# Editing a helical minibinder against TsaE

A phenylalanine set among leucines and bordered by glutamates marks this site on TsaE, a bacterial protein of tRNA threonylcarbamoyladenosine biosynthesis. An 83-residue minibinder meets the site with its second and third helices. All structures and changes in binding described here come from computational prediction, not experiment.

Target sequence: MHLQLHTTSPEETEAYGARLARVLQPRTIVGLVGDLGAGKTCFVRGLATGLGIAPDEVHSPTFTLIAEYPGGRLPLYHIDLYRLEGAAIEELGLEEYLFGAGVSAIEWFRFLPSELMPEYMLVTIAFGAGDDERVLTFSARGERYEHILRALMSSRSSEET

Starting binder: LSPGMRRWIREAFEELDRIERLIRAGRLEEASRSQHALAKEVMDRAAASDDEAEHESFRRIWRKHVKVVRKLKEAQERQRAAQ

Predicted starting complex, target first:
């Protein structure tokens, strides 16, 4: 099950992150895939906003690997696997976040073996035709995440409250 | 932990051992199906639980599961390369 959307600005990409966050439940996994500069961290700022976390606090955790934001409706675990390439995944302690109470937003999700992640929401962010244009593809894996995606699709877009 | 949960945890570790034996035997498709079924059951139970002691057990299972999947992927790559 998947949904494809186009965005024309970073603000619109953030808005879709916020909409997804409003329908997320505890212990969810949001995988983010896209090239450098595609908007993965922008989308995560949107997730933070939708959880009630100050988006200005959200920075790419590429050098720190993991950042925790406990203050919203659900904790947000912002994980960036870019530097994992070639390293042993079992040494990262990811289970503390995956089996925690919050939302795990994982940039460079492709570096996780898909065999270990039977269920997740995948957000692929690709460049569009224009400089600020992006193509967002939401792919649900597992029945729990298909329910989440249907909830996202049912919400009215565009209005901020 | 409840006695039922302790039993299930033991069975999960035994299943991981069985999957490792399948990998060593070259029965990679069976190992793949079995590890996928276990991953789903662990994630389903984790999603349904607010019990921290249960979550600690799910983390322990996951840590071993990661190593088993790495062995499975390595074995699959060797089989592909041998073609």
């Amino acid at each position: 099950m998947h949904l494809q959307l186009h965005t024309t600005s970073p603000e619109e990409t953030e808005a879709y992150g916020a909409r997804l966050a409003r329908v997320l439940q505890p212990r969810t996994i949001v995988g983010l895939v896209g090239d450098l500069g595609a908007g993965k961290t922008c989308f995560v700022r949107g997730l933070a906003t939708g959880l009630g976390i100050a988006p200005d606090e959200v920075h790419s955790p590429t050098f720190t690997l993991i950042a925790e934001y406990p203050g919203g409706r659900l904790p947000l675990y912002h994980i960036d696997l870019y530097r994992l390439e070639g390293a042993a995944i079992e040494e990262l302690g990811l289970e503390e976040y995956l089996f925690g109470a919050g939302v795990s937003a994982i940039e460079w999700f492709r570096f996780l073996p898909s065999e270990l992640m039977p269920e997740y929401m995948l957000v692929t962010i690709a460049f569009g035709a224009g400089d600020d244009e992006r193509v967002l593809t939401f792919s649900a894996r597992g029945e729990r995440y298909e329910h989440i995606l249907r909830a996202l699709m049912s919400s009215r877009s565009s209005e901020e409250t | 932990l409840s006695p039922g949960m302790r039993r299930w945890i033991r069975e999960a570790f035994e299943e991981l051992d069985r999957i490792e034996r399948l990998i060593r035997a070259g029965r990679l498709e069976e190992a793949s199906r079995s590890q996928h079924a276990l991953a789903k059951e662990v994630m389903d139970r984790a999603a349904a639980s607010d019990d921290e002691a249960e979550h600690e057990s799910f983390r322990r299972i996951w840590r071993k599961h990661v190593k088993v999947v790495r062995k499975l992927k390595e074995a699959q790559e060797r089989q592909r390369a041998a073609q």

Edits always refer to the binder. Each variant is built on and compared with the reference, the best design up to that point.

## A39D/A47I/R59I

In helix 2, A39 touches target P118 and A47 touches target R144. In helix 3, R59 lies against target E95, E96 and F99, forming a salt bridge to E96 and a hydrogen bond to the F99 backbone. The variant ranks far lower, and no reliable pose emerges. Removing the polar bonds of R59 or placing a charge beside the proline could each be responsible.

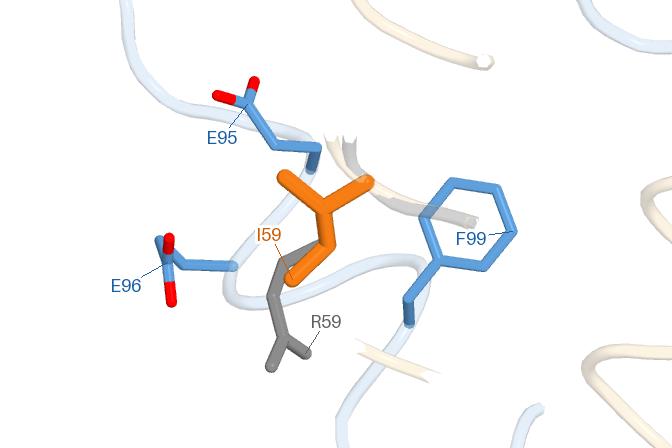
R59I laid onto the earlier design's pose near E95, E96 and F99, with the old side chain gray, the new one orange and target residues blue. The close-ups each come from a single predicted structure, whose polar contacts are dashed; the text follows the consensus of the predictions, so the two can differ.

## W62A

W62, in helix 3, rests against target E95, L98, F99 and L116. Predicted binding is far weaker with alanine, and the binder cannot be placed with confidence. A methyl group presumably leaves bare the hydrophobic patch that the indole covers.

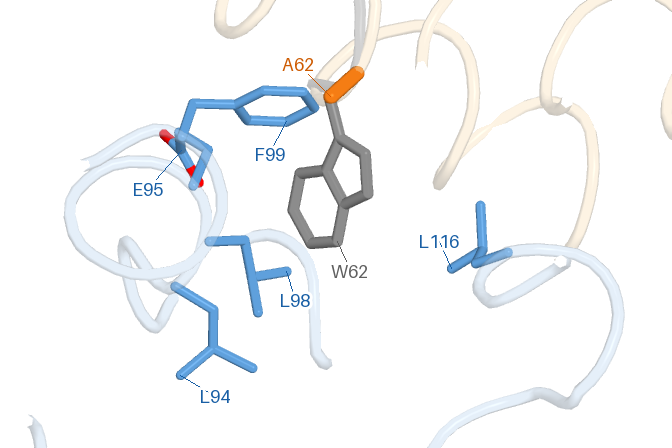
W62A laid onto the earlier design's pose near target L94, E95, L98, F99 and L116.

## A39I/V42L/W62R

A39 touches target P118, V42 touches F99, and W62 spans the hydrophobic patch. The modelled interface deteriorates. I39 keeps its contact, but L42 has no steady partner. R62 reaches F99 and hydrogen-bonds to the L116 backbone while losing E95 and L98. Arginine probably fills this space poorly, though the other edits may contribute.

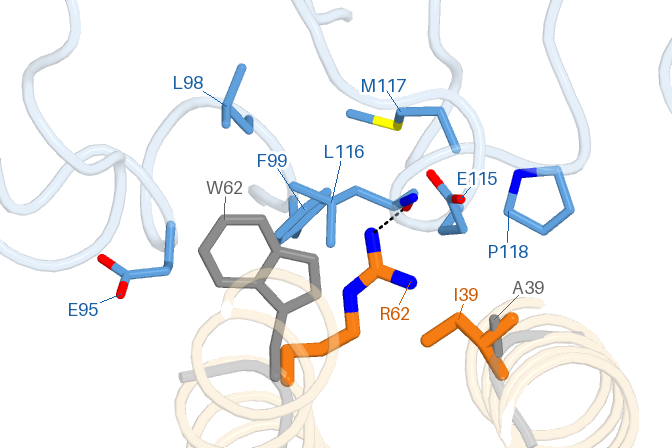
W62R and A39I with target E95, L98, F99, L116 and P118.

## A39K/K40H

Both helix 2 residues touch target P118, and K40 also forms a salt bridge with E119. This variant is a much poorer predicted binder, without a dependable pose. Lysine may be too long and polar for the space beside the proline, and histidine is a weak substitute in a salt bridge.

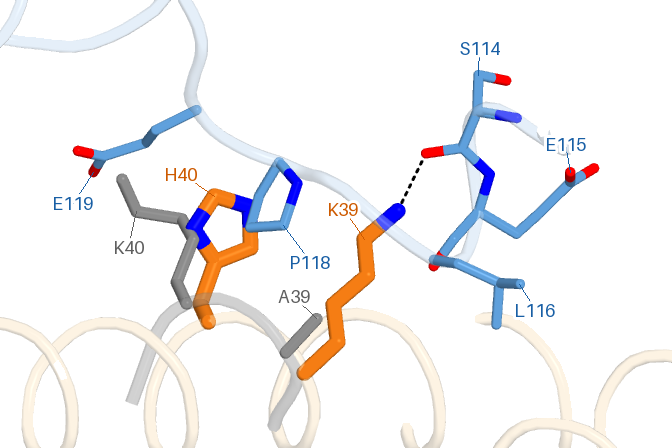
A39K and K40H near target E115, L116, P118 and E119.

## H55F

H55, in helix 3, lies against target R27 and hydrogen-bonds to it and to the F99 backbone. With phenylalanine, the binder is predicted to bind more tightly, and H55F enters the reference. F55 stays against R27 without those hydrogen bonds, and the salt bridge from binder D50 to R27 also disappears. Nonpolar contact with the arginine appears to be worth more here than the polar network.

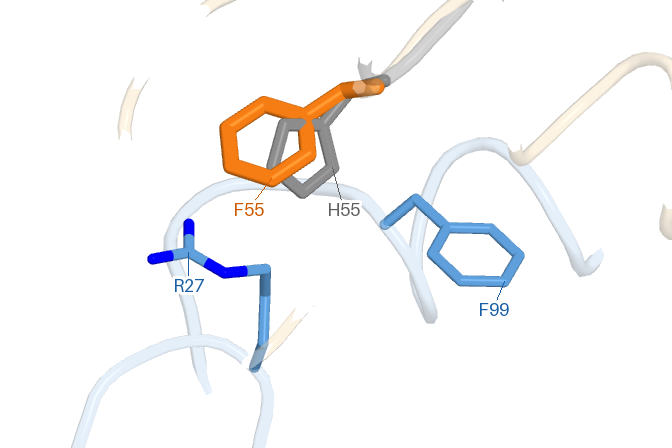
H55F with target R27 and F99.

## M43F/V66A

M43, in helix 2, contacts target F99 and P118, while V66, in helix 3, contacts E90 and L116. The modelled interface improves, and both edits are carried forward. F43 additionally reaches target I29 and E119, and A66 retains the partners of valine. Binder S32 and H36 gain hydrogen bonds to target E115 and S114, although the K40 salt bridge is lost. The ring may fill the site better, or the smaller alanine may let helix 3 settle; their effects are not separated.

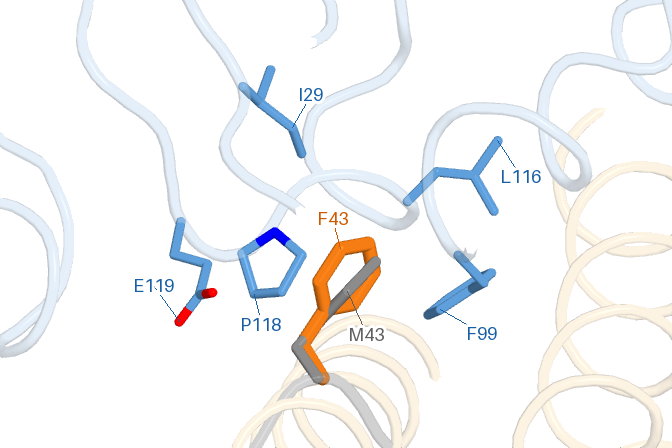
M43F with target I29, F99, P118 and E119.

## S32K/F58V/R63N

S32 hydrogen-bonds to target E115, F58 touches F99, and R63 lies along E90 and E95, forming a salt bridge with the latter. The variant ranks far lower. K32 finds no lasting contact, V58 still touches F99, and N63 only grazes the glutamates. Losing polar bonds to two parts of the acidic rim is a plausible cause.

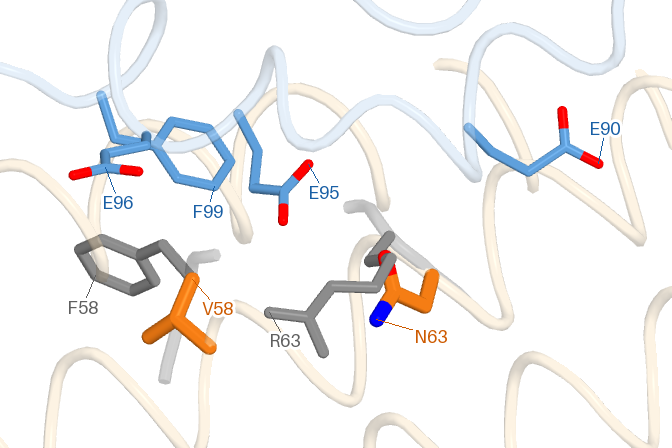
R63N and F58V with target E90, E95, E96 and F99.

## Q35M

Q35, in helix 2, lies against target E115. Predicted binding is essentially unchanged, so the reference stands. Methionine makes the same contact, suggesting that the glutamine amide is dispensable. Elsewhere, binder K40 regains its salt bridge while a few nonpolar contacts lapse.

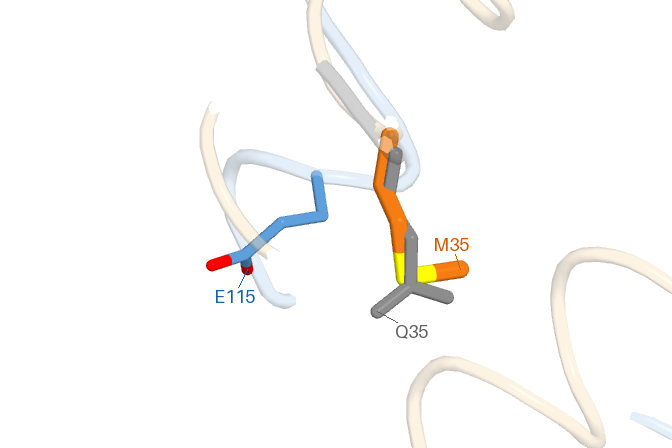
Q35M with target E115.

## R60K/W62F

R60, in helix 3, has no steady target contact. W62 now touches target I89, L94, E95, L98, F99 and L116 and hydrogen-bonds to the L116 backbone. The variant is predicted to bind more weakly. K60 is equally unengaged, while F62 loses I89, L94 and the hydrogen bond. The smaller ring, which lacks the indole NH, is the likelier cause.

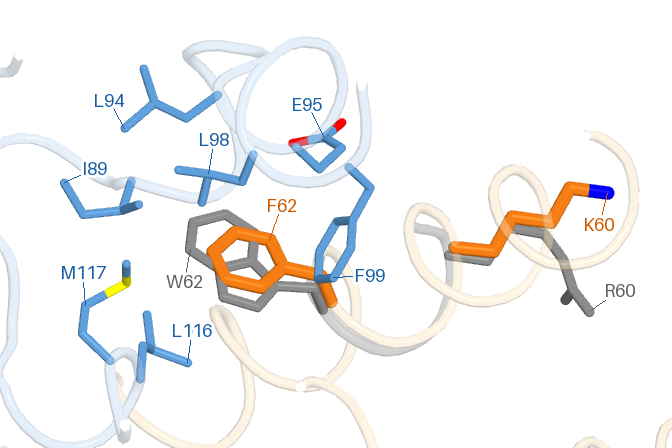
W62F and R60K with target I89, L94, L98, F99 and L116.

## Q35M/R60K/H65A

Q35 touches target E115, R60 has no regular partner, and H65, in helix 3, touches target L116. This combination is a better predicted binder and becomes the reference. M35 keeps E115, K60 remains free, and A65 hardly reaches L116, while binder H36 and K40 gain contact with target P118. Since Q35M alone is neutral, removing the histidine may be what lets the binder sit better, but H65A is not tested alone.

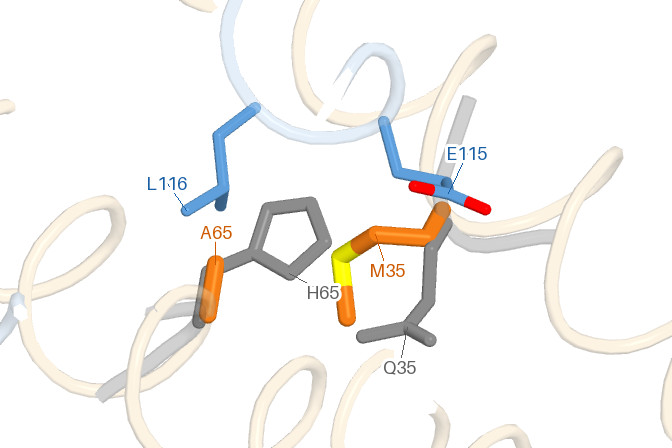
Q35M and H65A with target E115 and L116.

## F58L

F58, in helix 3, rests against target F99. The variant ranks about level with the reference and is not retained. L58 only brushes F99, so close aromatic contact from this position seems to add little.

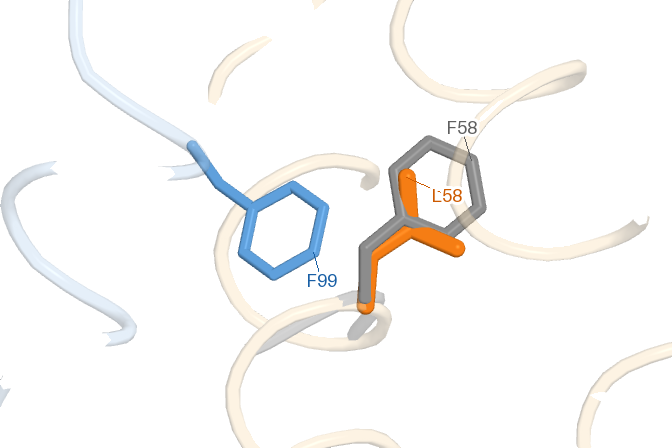
F58L with target F99.

## F58M/R59H

Both residues touch target F99, and R59 also holds the E96 salt bridge and the hydrogen bond to the F99 backbone. Predicted binding is weaker. M58 makes only slight contact, and H59 stays beside E95, E96 and F99 but forms neither polar bond. As leucine at 58 loosens contact without penalty, the loss of arginine is the more probable explanation.

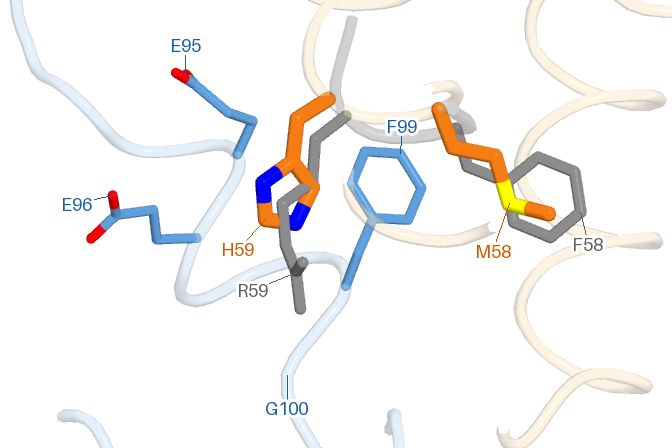
R59H and F58M with target E95, E96, F99 and G100.

## H36K/A47I

In helix 2, H36 touches target E115 and P118, and A47 touches R144. The modelled interface is about as good as before, and neither edit is kept. K36 lies against S114 and E115 without forming a salt bridge, and I47 keeps R144. The larger side chains seem to fit without adding anything useful.

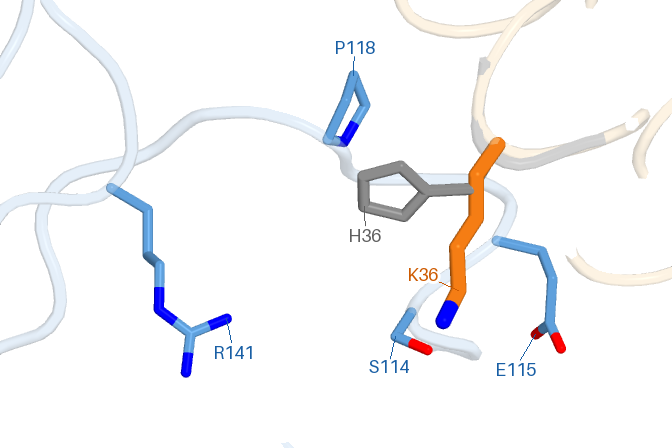
H36K with target S114, E115, P118 and R141.

## M35E/F43I/F55E

M35 touches target E115, F43 covers I29, L98, F99 and P118, and F55 lies against R27. The variant is predicted to bind far more weakly. I43 retains only P118, E35 brings an acid up to E115, and E55 forms a salt bridge with R27. That bridge evidently cannot offset the combined changes, among which the lost hydrophobic contact at 43 is a likely cost.

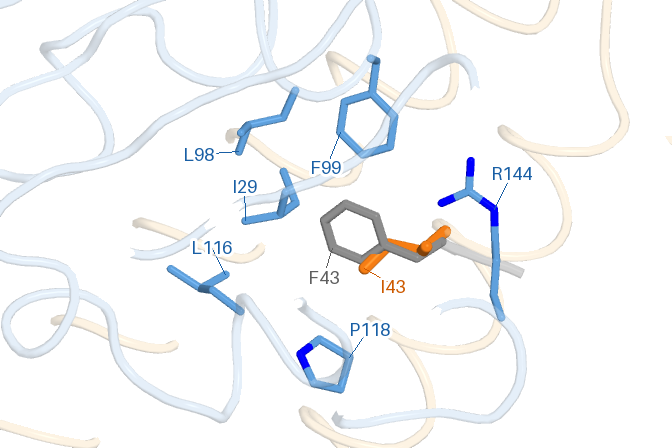
F43I with target I29, L98, F99 and P118.

## F55I

F55 has target R27 as its partner. With isoleucine, predicted binding hardly moves, and phenylalanine stays. I55 touches both R27 and F99, which suggests that this position benefits from nonpolar bulk and does not need a ring.

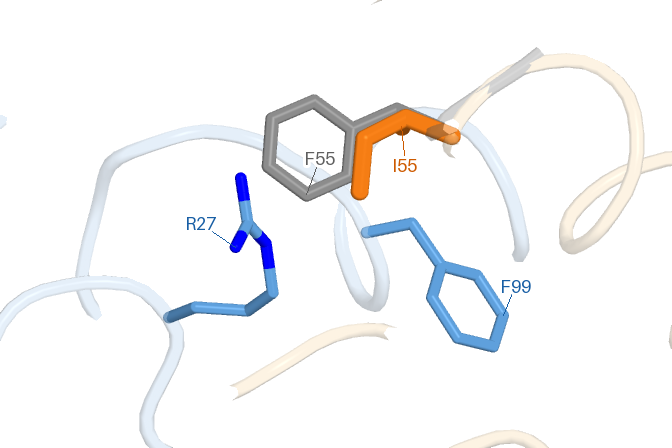
F55I with target R27 and F99.

## L72I

L72, in helix 3, touches target E115. The variant ranks much the same, leaving the reference unchanged. I72 has no persistent contact, so this peripheral interaction probably contributes little.

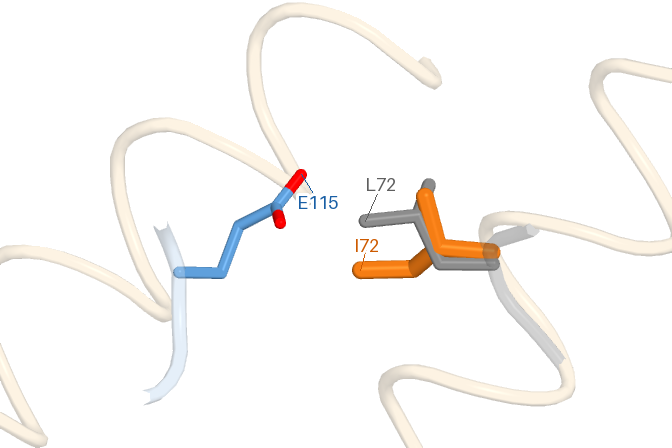
L72I with target E115.

## F43L/A47I/A66V

F43 contacts target I29, L98, F99 and P118, A47 contacts R144, and A66 contacts E90 and L116. The result is a poorer predicted binder. L43 loses I29 and L98, I47 keeps R144, and V66 reaches target I89 while binder W62 loses it. A47I is tolerated alongside H36K, so the shorter reach at 43 or renewed crowding at 66 is more likely responsible.

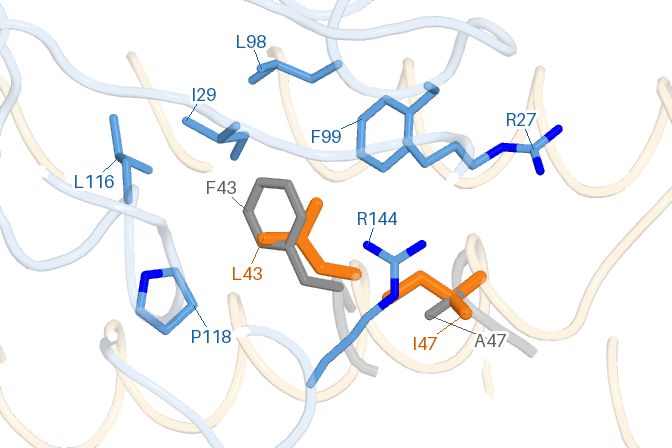
F43L and A47I with target I29, L98, F99, P118 and R144.

## M35R

M35 lies against target E115. With arginine, the modelled interface deteriorates. R35 forms a salt bridge with E115, but binder S32 loses its hydrogen bond to that glutamate and H36 loses target P118. The new pairing may displace interactions that are together worth more.

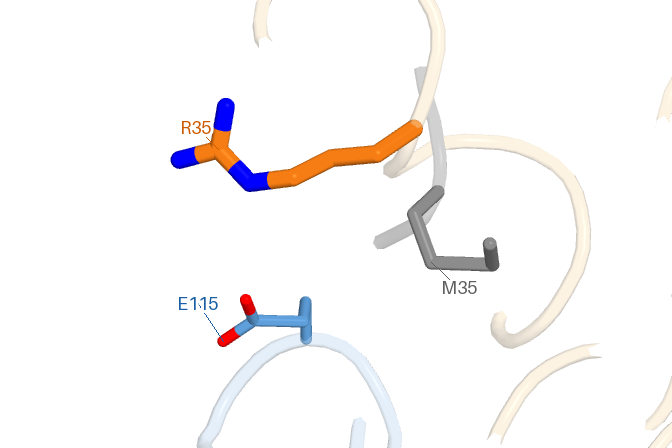
M35R with target E115.

## The resulting design and what the site favors

The best design carries Q35M/M43F/H55F/R60K/H65A/V66A. It ranks far higher than the starting binder, and its interface is predicted with confidence.

Final binder: LSPGMRRWIREAFEELDRIERLIRAGRLEEASRSMHALAKEVFDRAAASDDEAEFESFRKIWRKAAKVVRKLKEAQERQRAAQ

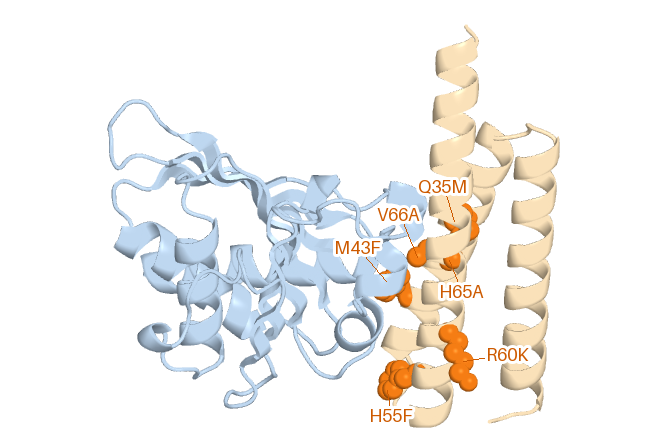
The final complex, with the target pale blue, the binder pale orange and side chains that differ from the start as orange spheres.

The predictions favor two large aromatic residues over the hydrophobic surface around target L98 and F99. Tryptophan at binder position 62 extends to I89, L94 and L116 and bonds to the L116 backbone, while phenylalanine at 43 spans from I29 to P118. Every variant that replaces either ranks lower, although only W62A is tested alone. Position 55 favors a nonpolar side chain, phenylalanine or isoleucine, against target R27.

Small residues appear to suit the positions beside target L116 and P118, with alanine at 39, 65 and 66, though this evidence comes from combined edits. Around the rim, the predictions favor keeping R59 and R63 paired with target E96 and E95, and S32 bonded to E115. Positions 36, 47, 58 and 72 tolerate some substitution, and 35 accepts glutamine or methionine.

The changes to avoid, on these predictions, are shrinking the aromatic anchors, placing a charge at 35 or 39, and removing the rim arginines. A new salt bridge is not enough by itself, since those formed from 35 and 55 both occur in poorer predicted binders.